# Shaping a minibinder against an Xcc1710-like protein

The starting design is a 68-residue minibinder that sets two helices against its target, an Xcc1710-like domain-containing protein from Betaproteobacteria. All structures and binding effects described here are computed, not measured.

Target sequence: MQLHADRSDVQMVTGYGPSWIAINKQEHRNNLLLGSSGFLRPWNCSRFEDLTAAHFAELAELNAEVIIFGSGKSIRFVHPSWLQPLMQKRIGLETMDTHAACRTYNVLAGEGRNVIAALLLE

Starting design: SPEEPEIRRLYRRLMELYYAILRHMEQGDFTSPEAQRLYDEYDRVAARLARLKRRNPEVAKRYPGGPQ

Predicted complex (target, then binder):
Amino acid sequence: MQLHADRSDVQMVTGYGPSWIAINKQEHRNNLLLGSSGFLRPWNCSRFEDLTAAHFAELAELNAEVIIFGSGKSIRFVHPSWLQPLMQKRIGLETMDTHAACRTYNVLAGEGRNVIAALLLE
Amino acid sequence: SPEEPEIRRLYRRLMELYYAILRHMEQGDFTSPEAQRLYDEYDRVAARLARLKRRNPEVAKRYPGGPQ
């Protein structure tokens, strides 16, 4: 699926498929951390089952207003206690499947919000 | 499956507990007795739901969310 990005000066999702996500028209086949500030890097995890509380504590250090967690092909929730570092900093976290996360990220980033998408491709 | 109504009930309850815990955290409550009761119930419900989903793999496909 291809998406229309409204702002070329921010990192936007421009498309996705079963095993890839395109950021500013470049395809990626790895898990991603994507920020509206222009931040893009591999997310150092492999599968949902390999996530730990430490992964979410590290997200809290990125200081977004909201984290959009794309949990893969279907919605899956981590243990809510893992979100404590985010909640202590008043950083919201929303969980959804990864393609929904891409669309939600684009909406929020397009509004000028400080948002990070943490995306699993599996 | 005769266990599907219980799976559906537990799944719904688990989501209620997840968001109740988040609401306490948003209010700064991480450690009160009420918050601890929510964590404890979450863990009990999650464990039972996981066991029932393992016994009923075709039913489990209809409830793909929730902790494993």

Along the binder's first helix, M15, Y18 and I21 cover F77 and P80 in a target loop, while L22 and M25 meet S81, L83 and M87 on the adjoining target helix. Binder F30, in a loop, rests against target Q84, M87 and Q88. From the second helix, Y42 touches target H79 and P80, and D43 hydrogen-bonds to that histidine. Binder P64, in the tail, meets target S74.

## E to K at position 26

Binder E26 only grazes target M87. Does reversing its charge matter?

The swap is predicted to be neutral and is not kept. Lysine lies more fully against M87, but that contact seems to add little.

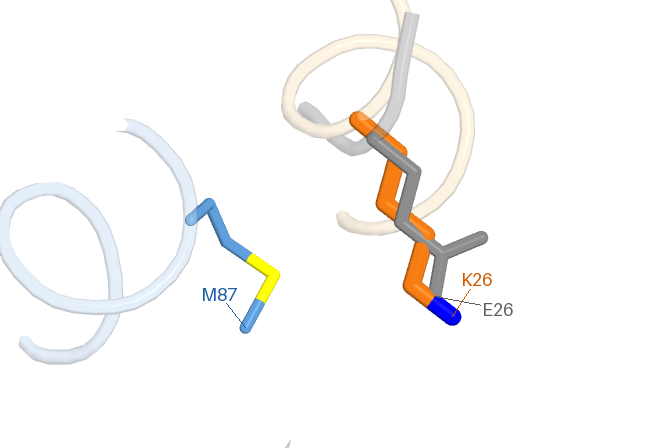
E to K at position 26 beside target M87, with the old side chain gray, the new one orange and the target blue. These views use one predicted model apiece and draw its polar contacts as dashes; the text follows the consensus of the predictions, so the two can differ.

## I to W at position 21

Binder I21 sits against target P80. What happens with tryptophan in its place?

The variant ranks far worse and is dropped. It has no reliable modelled placement on the target, so its contacts are unknown. Probably the double ring cannot fit where isoleucine does.

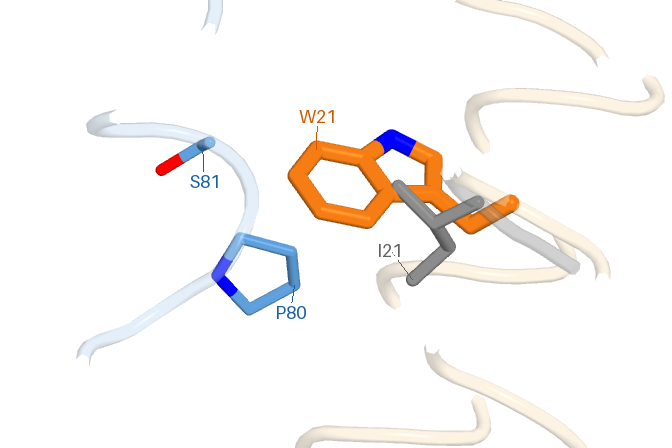
I to W at position 21, laid onto the earlier design's pose, with target P80 and S81.

## L to V at position 22, E to K at 26, P to G at 67

Binder L22 touches target L83, E26 grazes target M87, and P67 has no lasting contact. How do these swaps fare together?

They are predicted to improve binding, and this becomes the running best. V22 only brushes L83 and K26 settles against M87, while binder Y18 gains target L83 and binder P64 gains target R76. A smaller residue at 22 may make room for Y18, and glycine may loosen the tail, but no single swap can take the credit.

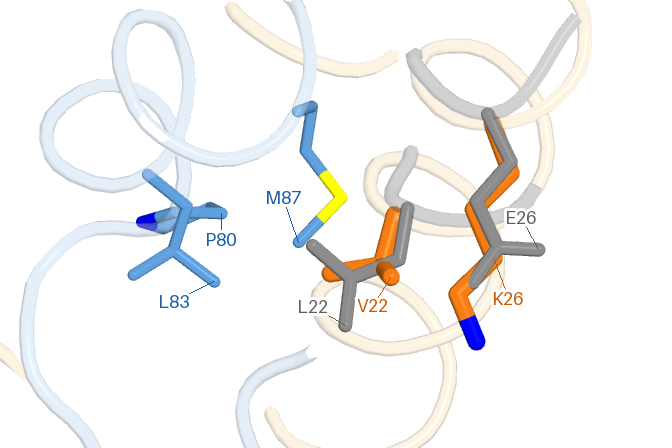
L to V at position 22 and E to K at position 26, with target P80, L83 and M87.

## R to A at position 12

Binder R12, in the first helix, has no stable target partner. What does trimming it to alanine do?

The ranking hardly moves, and arginine stays. Alanine is also off the interface, and a new contact between binder Q68 and target F48 brings no evident benefit.

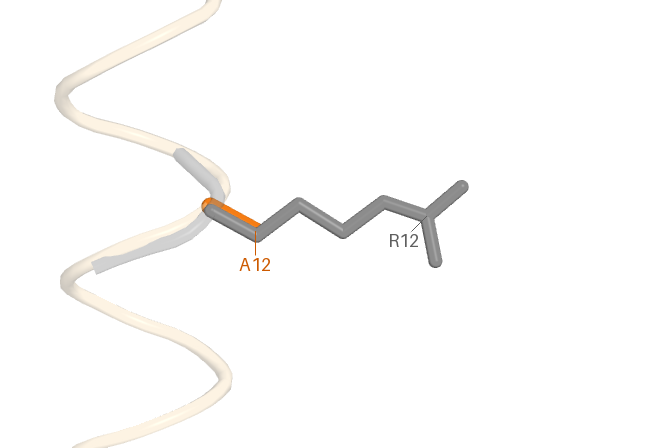
R to A at position 12, with no target residue near enough to draw.

## Y to N at position 11

Binder Y11 skims target I75. Does a small polar residue change things?

This round is predicted to be neutral, so the running best stands. N11 has no lasting contact. Binder Q68 gains target F48 and W82 and a backbone hydrogen bond with F77, while binder Y18 and P64 lose target L83 and R76. These shifts may cancel.

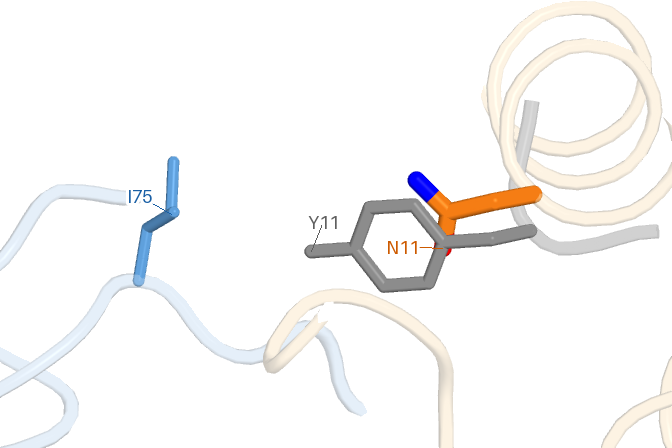
Y to N at position 11, with target I75.

## Y to F at position 19

Binder Y19 lies against target F77. What follows from removing its hydroxyl?

The variant outperforms the running best in silico and replaces it. F19 keeps the same partner, so contacts alone do not explain the gain. Perhaps a plain ring suits this nonpolar spot because it has no hydroxyl to pull away from water.

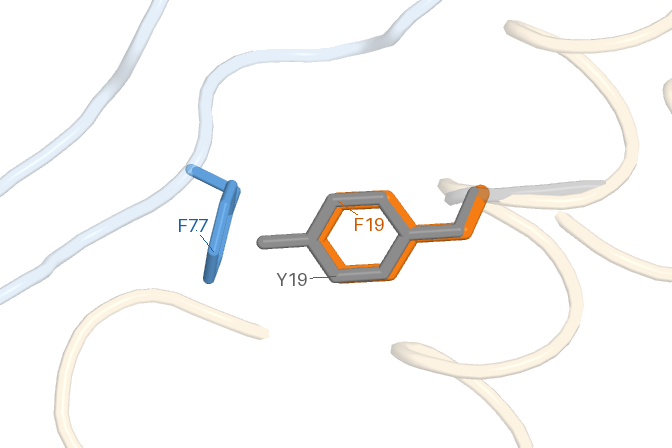
Y to F at position 19, with target F77.

## A to L at position 35

Binder A35, in the second helix, makes no sustained contact with the target. How does leucine compare?

It is predicted to be beneficial and is carried forward. L35 also stays clear of the target, but binder Y39 gains target H79 and P80, while binder M25 loses target L83. Leucine may act indirectly, adjusting how the helices sit.

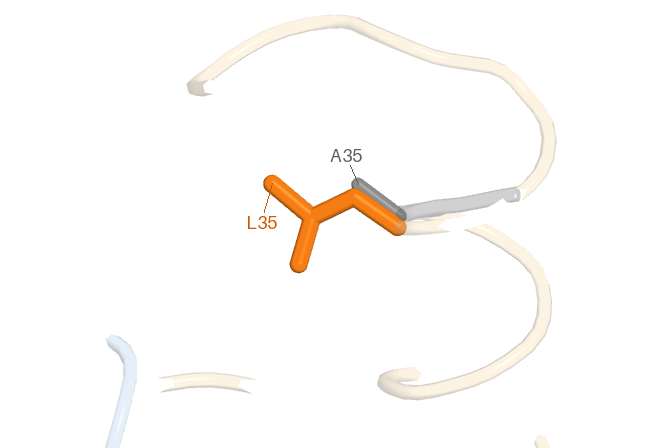
A to L at position 35, with no target residue close enough to show.

## K to W at position 26

Binder K26 leans on target M87. What does a broad aromatic ring do here?

The design ranks about the same, and lysine remains. W26 reaches target M87, R90, I91 and G92, with a backbone hydrogen bond to R90, and binder M25 regains target L83. Extra contact at this edge apparently counts for little.

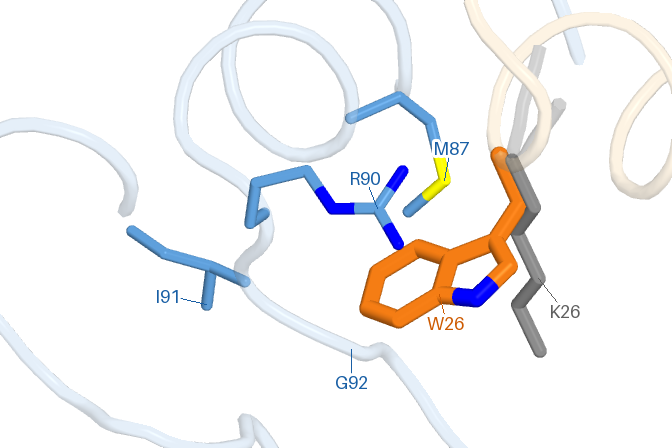
K to W at position 26, with target M87, R90, I91 and G92.

## Y to W at position 39

Binder Y39 now touches target H79, P80 and S81. How does a larger ring fare?

The swap is predicted to impair binding and is discarded. W39 keeps those partners and binder K26 gains a salt bridge to target E94, but binder D43 loses its hydrogen bond to H79 and binder P64 leaves target S74. The added bulk may nudge the binder out of register.

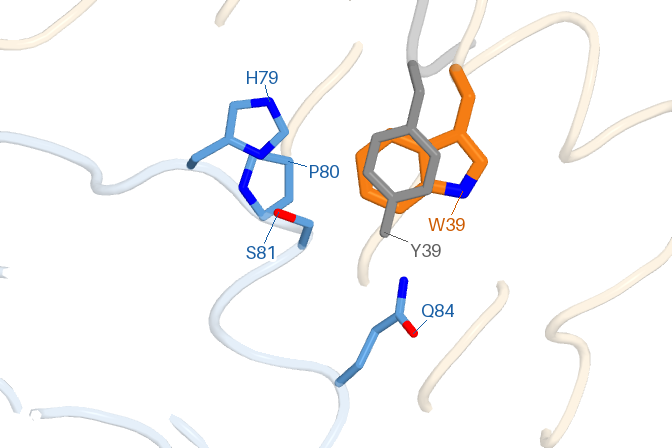
Y to W at position 39, with target H79, P80, S81 and Q84.

## M to W at position 25

Binder M25 nestles against target Q84 and M87. What if it becomes tryptophan?

This variant underperforms in silico by a wide margin, so methionine stays. W25 adds target P80 and L83, while binder Y39 trades target H79 and P80 for a hydrogen bond to Q84. The rigid ring probably wedges into a space that flexible methionine fills comfortably.

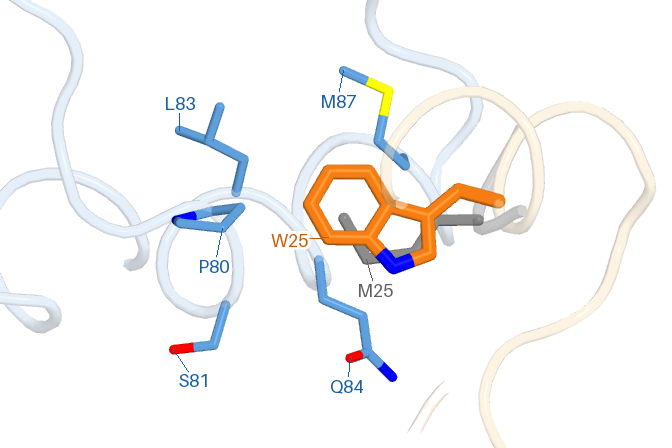
M to W at position 25, with target P80, S81, L83, Q84 and M87.

## M to K at position 15, K to V at 26, Y to Q at 39

Binder M15 touches target F77, K26 meets target M87, and Y39 covers target H79, P80 and S81. What comes of changing all three?

Predicted binding is essentially unchanged, and none is adopted. K15 still lies on F77, presumably through its carbon chain, while V26 and Q39 merely brush M87 and S81. The ring at 39 seems dispensable, although the swaps could offset one another.

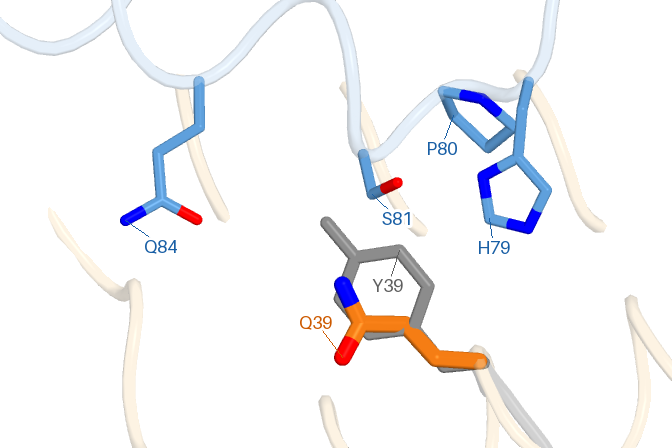
Y to Q at position 39, with target H79, P80, S81 and Q84.

## Y to L at position 18

Binder Y18 spans target F77, P80 and L83. What does leucine make of this site?

It is predicted to weaken binding and is set aside. L18 keeps F77 and P80 but misses L83, and binder F19 loses F77. In the tail, P64 moves from target S74 and R76 to I75, where binder G65 forms a backbone hydrogen bond. Leucine probably lacks the breadth to cover this patch.

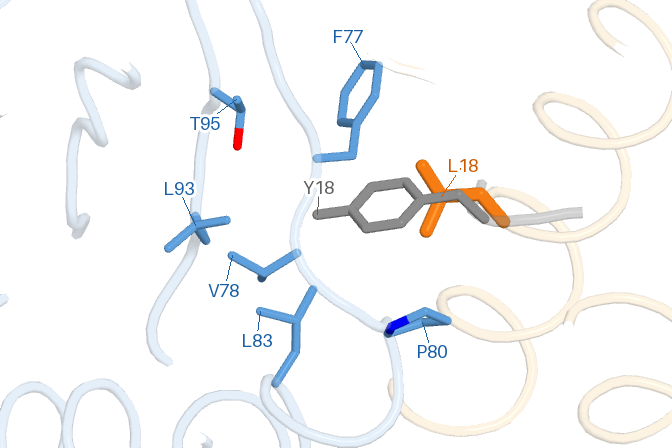
Y to L at position 18, with target F77, V78, P80, L83, L93 and T95.

## Y to W at position 18

With binder Y18 still on target F77, P80 and L83, how does tryptophan compare?

The two rank about equally, and tyrosine is retained. W18 preserves those contacts and hydrogen-bonds to the backbone of target V78. Taken with leucine, this suggests that a wide aromatic face is what matters.

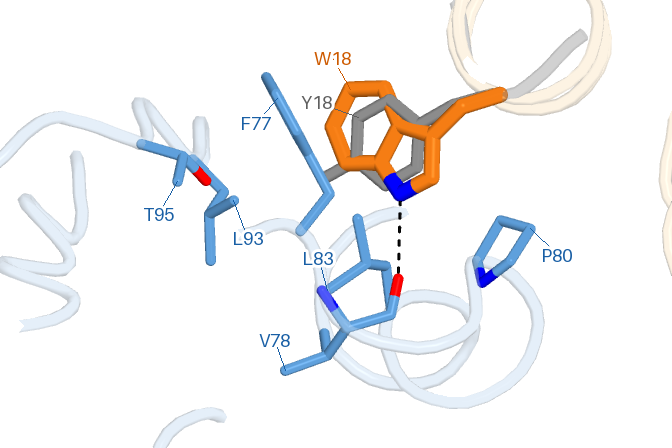
Y to W at position 18, with target F77, V78, P80, L83, L93 and T95.

## F to S at position 30

Binder F30 lies across target Q84, M87 and Q88. What is the effect of serine in this loop?

The design ranks worse and is not kept. S30 makes only a glancing contact with Q84, so the likely cost is lost cover over the target helix.

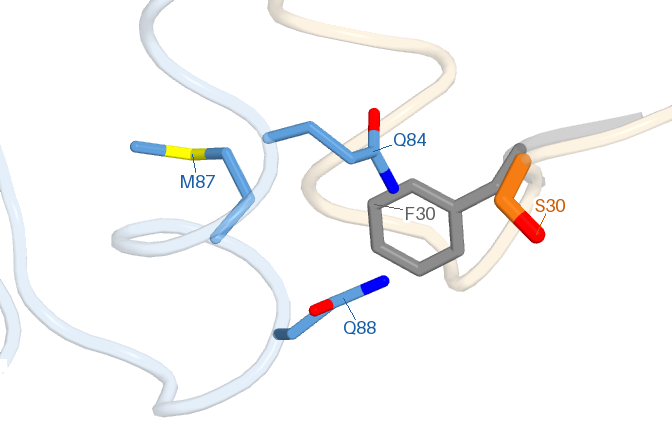
F to S at position 30, with target Q84, M87 and Q88.

## F to V at position 30

What if nonpolar valine replaces binder F30 over target Q84, M87 and Q88?

This swap is also predicted to be deleterious, and phenylalanine stays. Like serine, valine scarcely reaches Q84, which suggests that the position needs reach and that hydrophobicity alone is not enough.

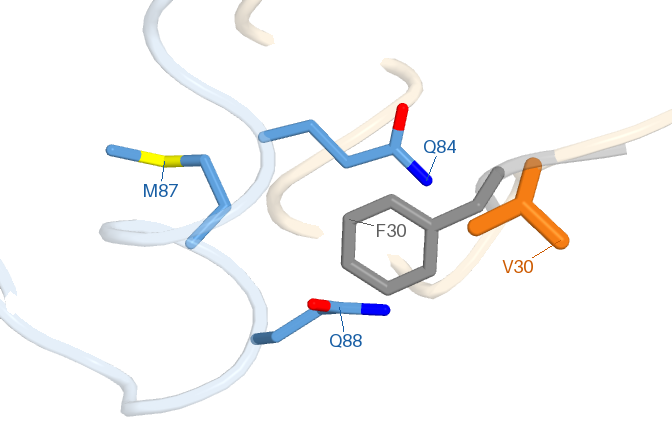
F to V at position 30, with target Q84, M87 and Q88.

## M to Y at position 15, M to S at 25, Q to H at 68

Binder M15 touches target F77, M25 meets target Q84 and M87, and Q68 skims target F48 and E49. Where does this combination land?

It underperforms in silico, leaving the running best in place. Y15 keeps F77, S25 keeps M87 but loses Q84, and H68 settles on target W82. Reduced packing at 25 is a plausible cause, though this round cannot separate the swaps.

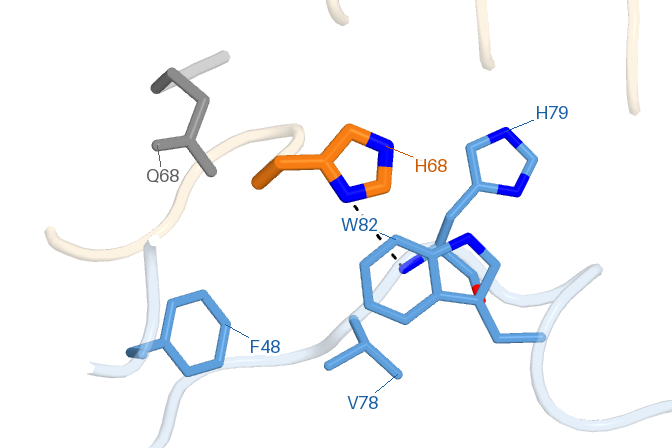
Q to H at position 68, with the old binder laid onto the new pose and target F48, V78, H79 and W82 drawn.

## The resulting design and what the target wants

The best design overall carries F19, V22, K26, L35 and G67. It ranks far better than the start, and its interface is predicted with confidence.

Final sequence: SPEEPEIRRLYRRLMELYFAIVRHMKQGDFTSPELQRLYDEYDRVAARLARLKRRNPEVAKRYPGGGQ

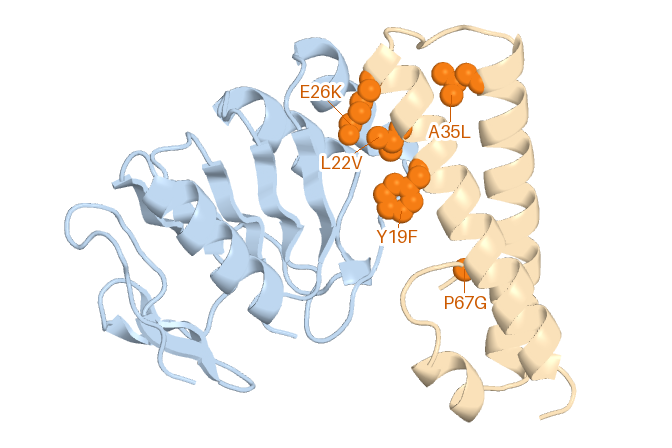
The final complex, with the target pale blue, the binder pale orange and side chains that differ from the start as orange spheres.

The predictions favor a close-fitting, largely nonpolar surface over target F77, P80, L83 and M87. On the binder, that means a broad aromatic at 18, phenylalanine at 19 and 30, and moderately sized side chains such as isoleucine at 21 and methionine at 25. Around target H79, the favored arrangement has binder Y39 and Y42 alongside a hydrogen bond from D43. Leucine is favored at 35 even without touching the target, while position 26 accepts varied chemistry.

The predictions argue against tryptophan at 21, 25 or 39, and against trading the rings at 18 or 30 for smaller side chains. Added contacts are not enough to improve modelled binding, especially when they displace existing ones around target H79 and P80.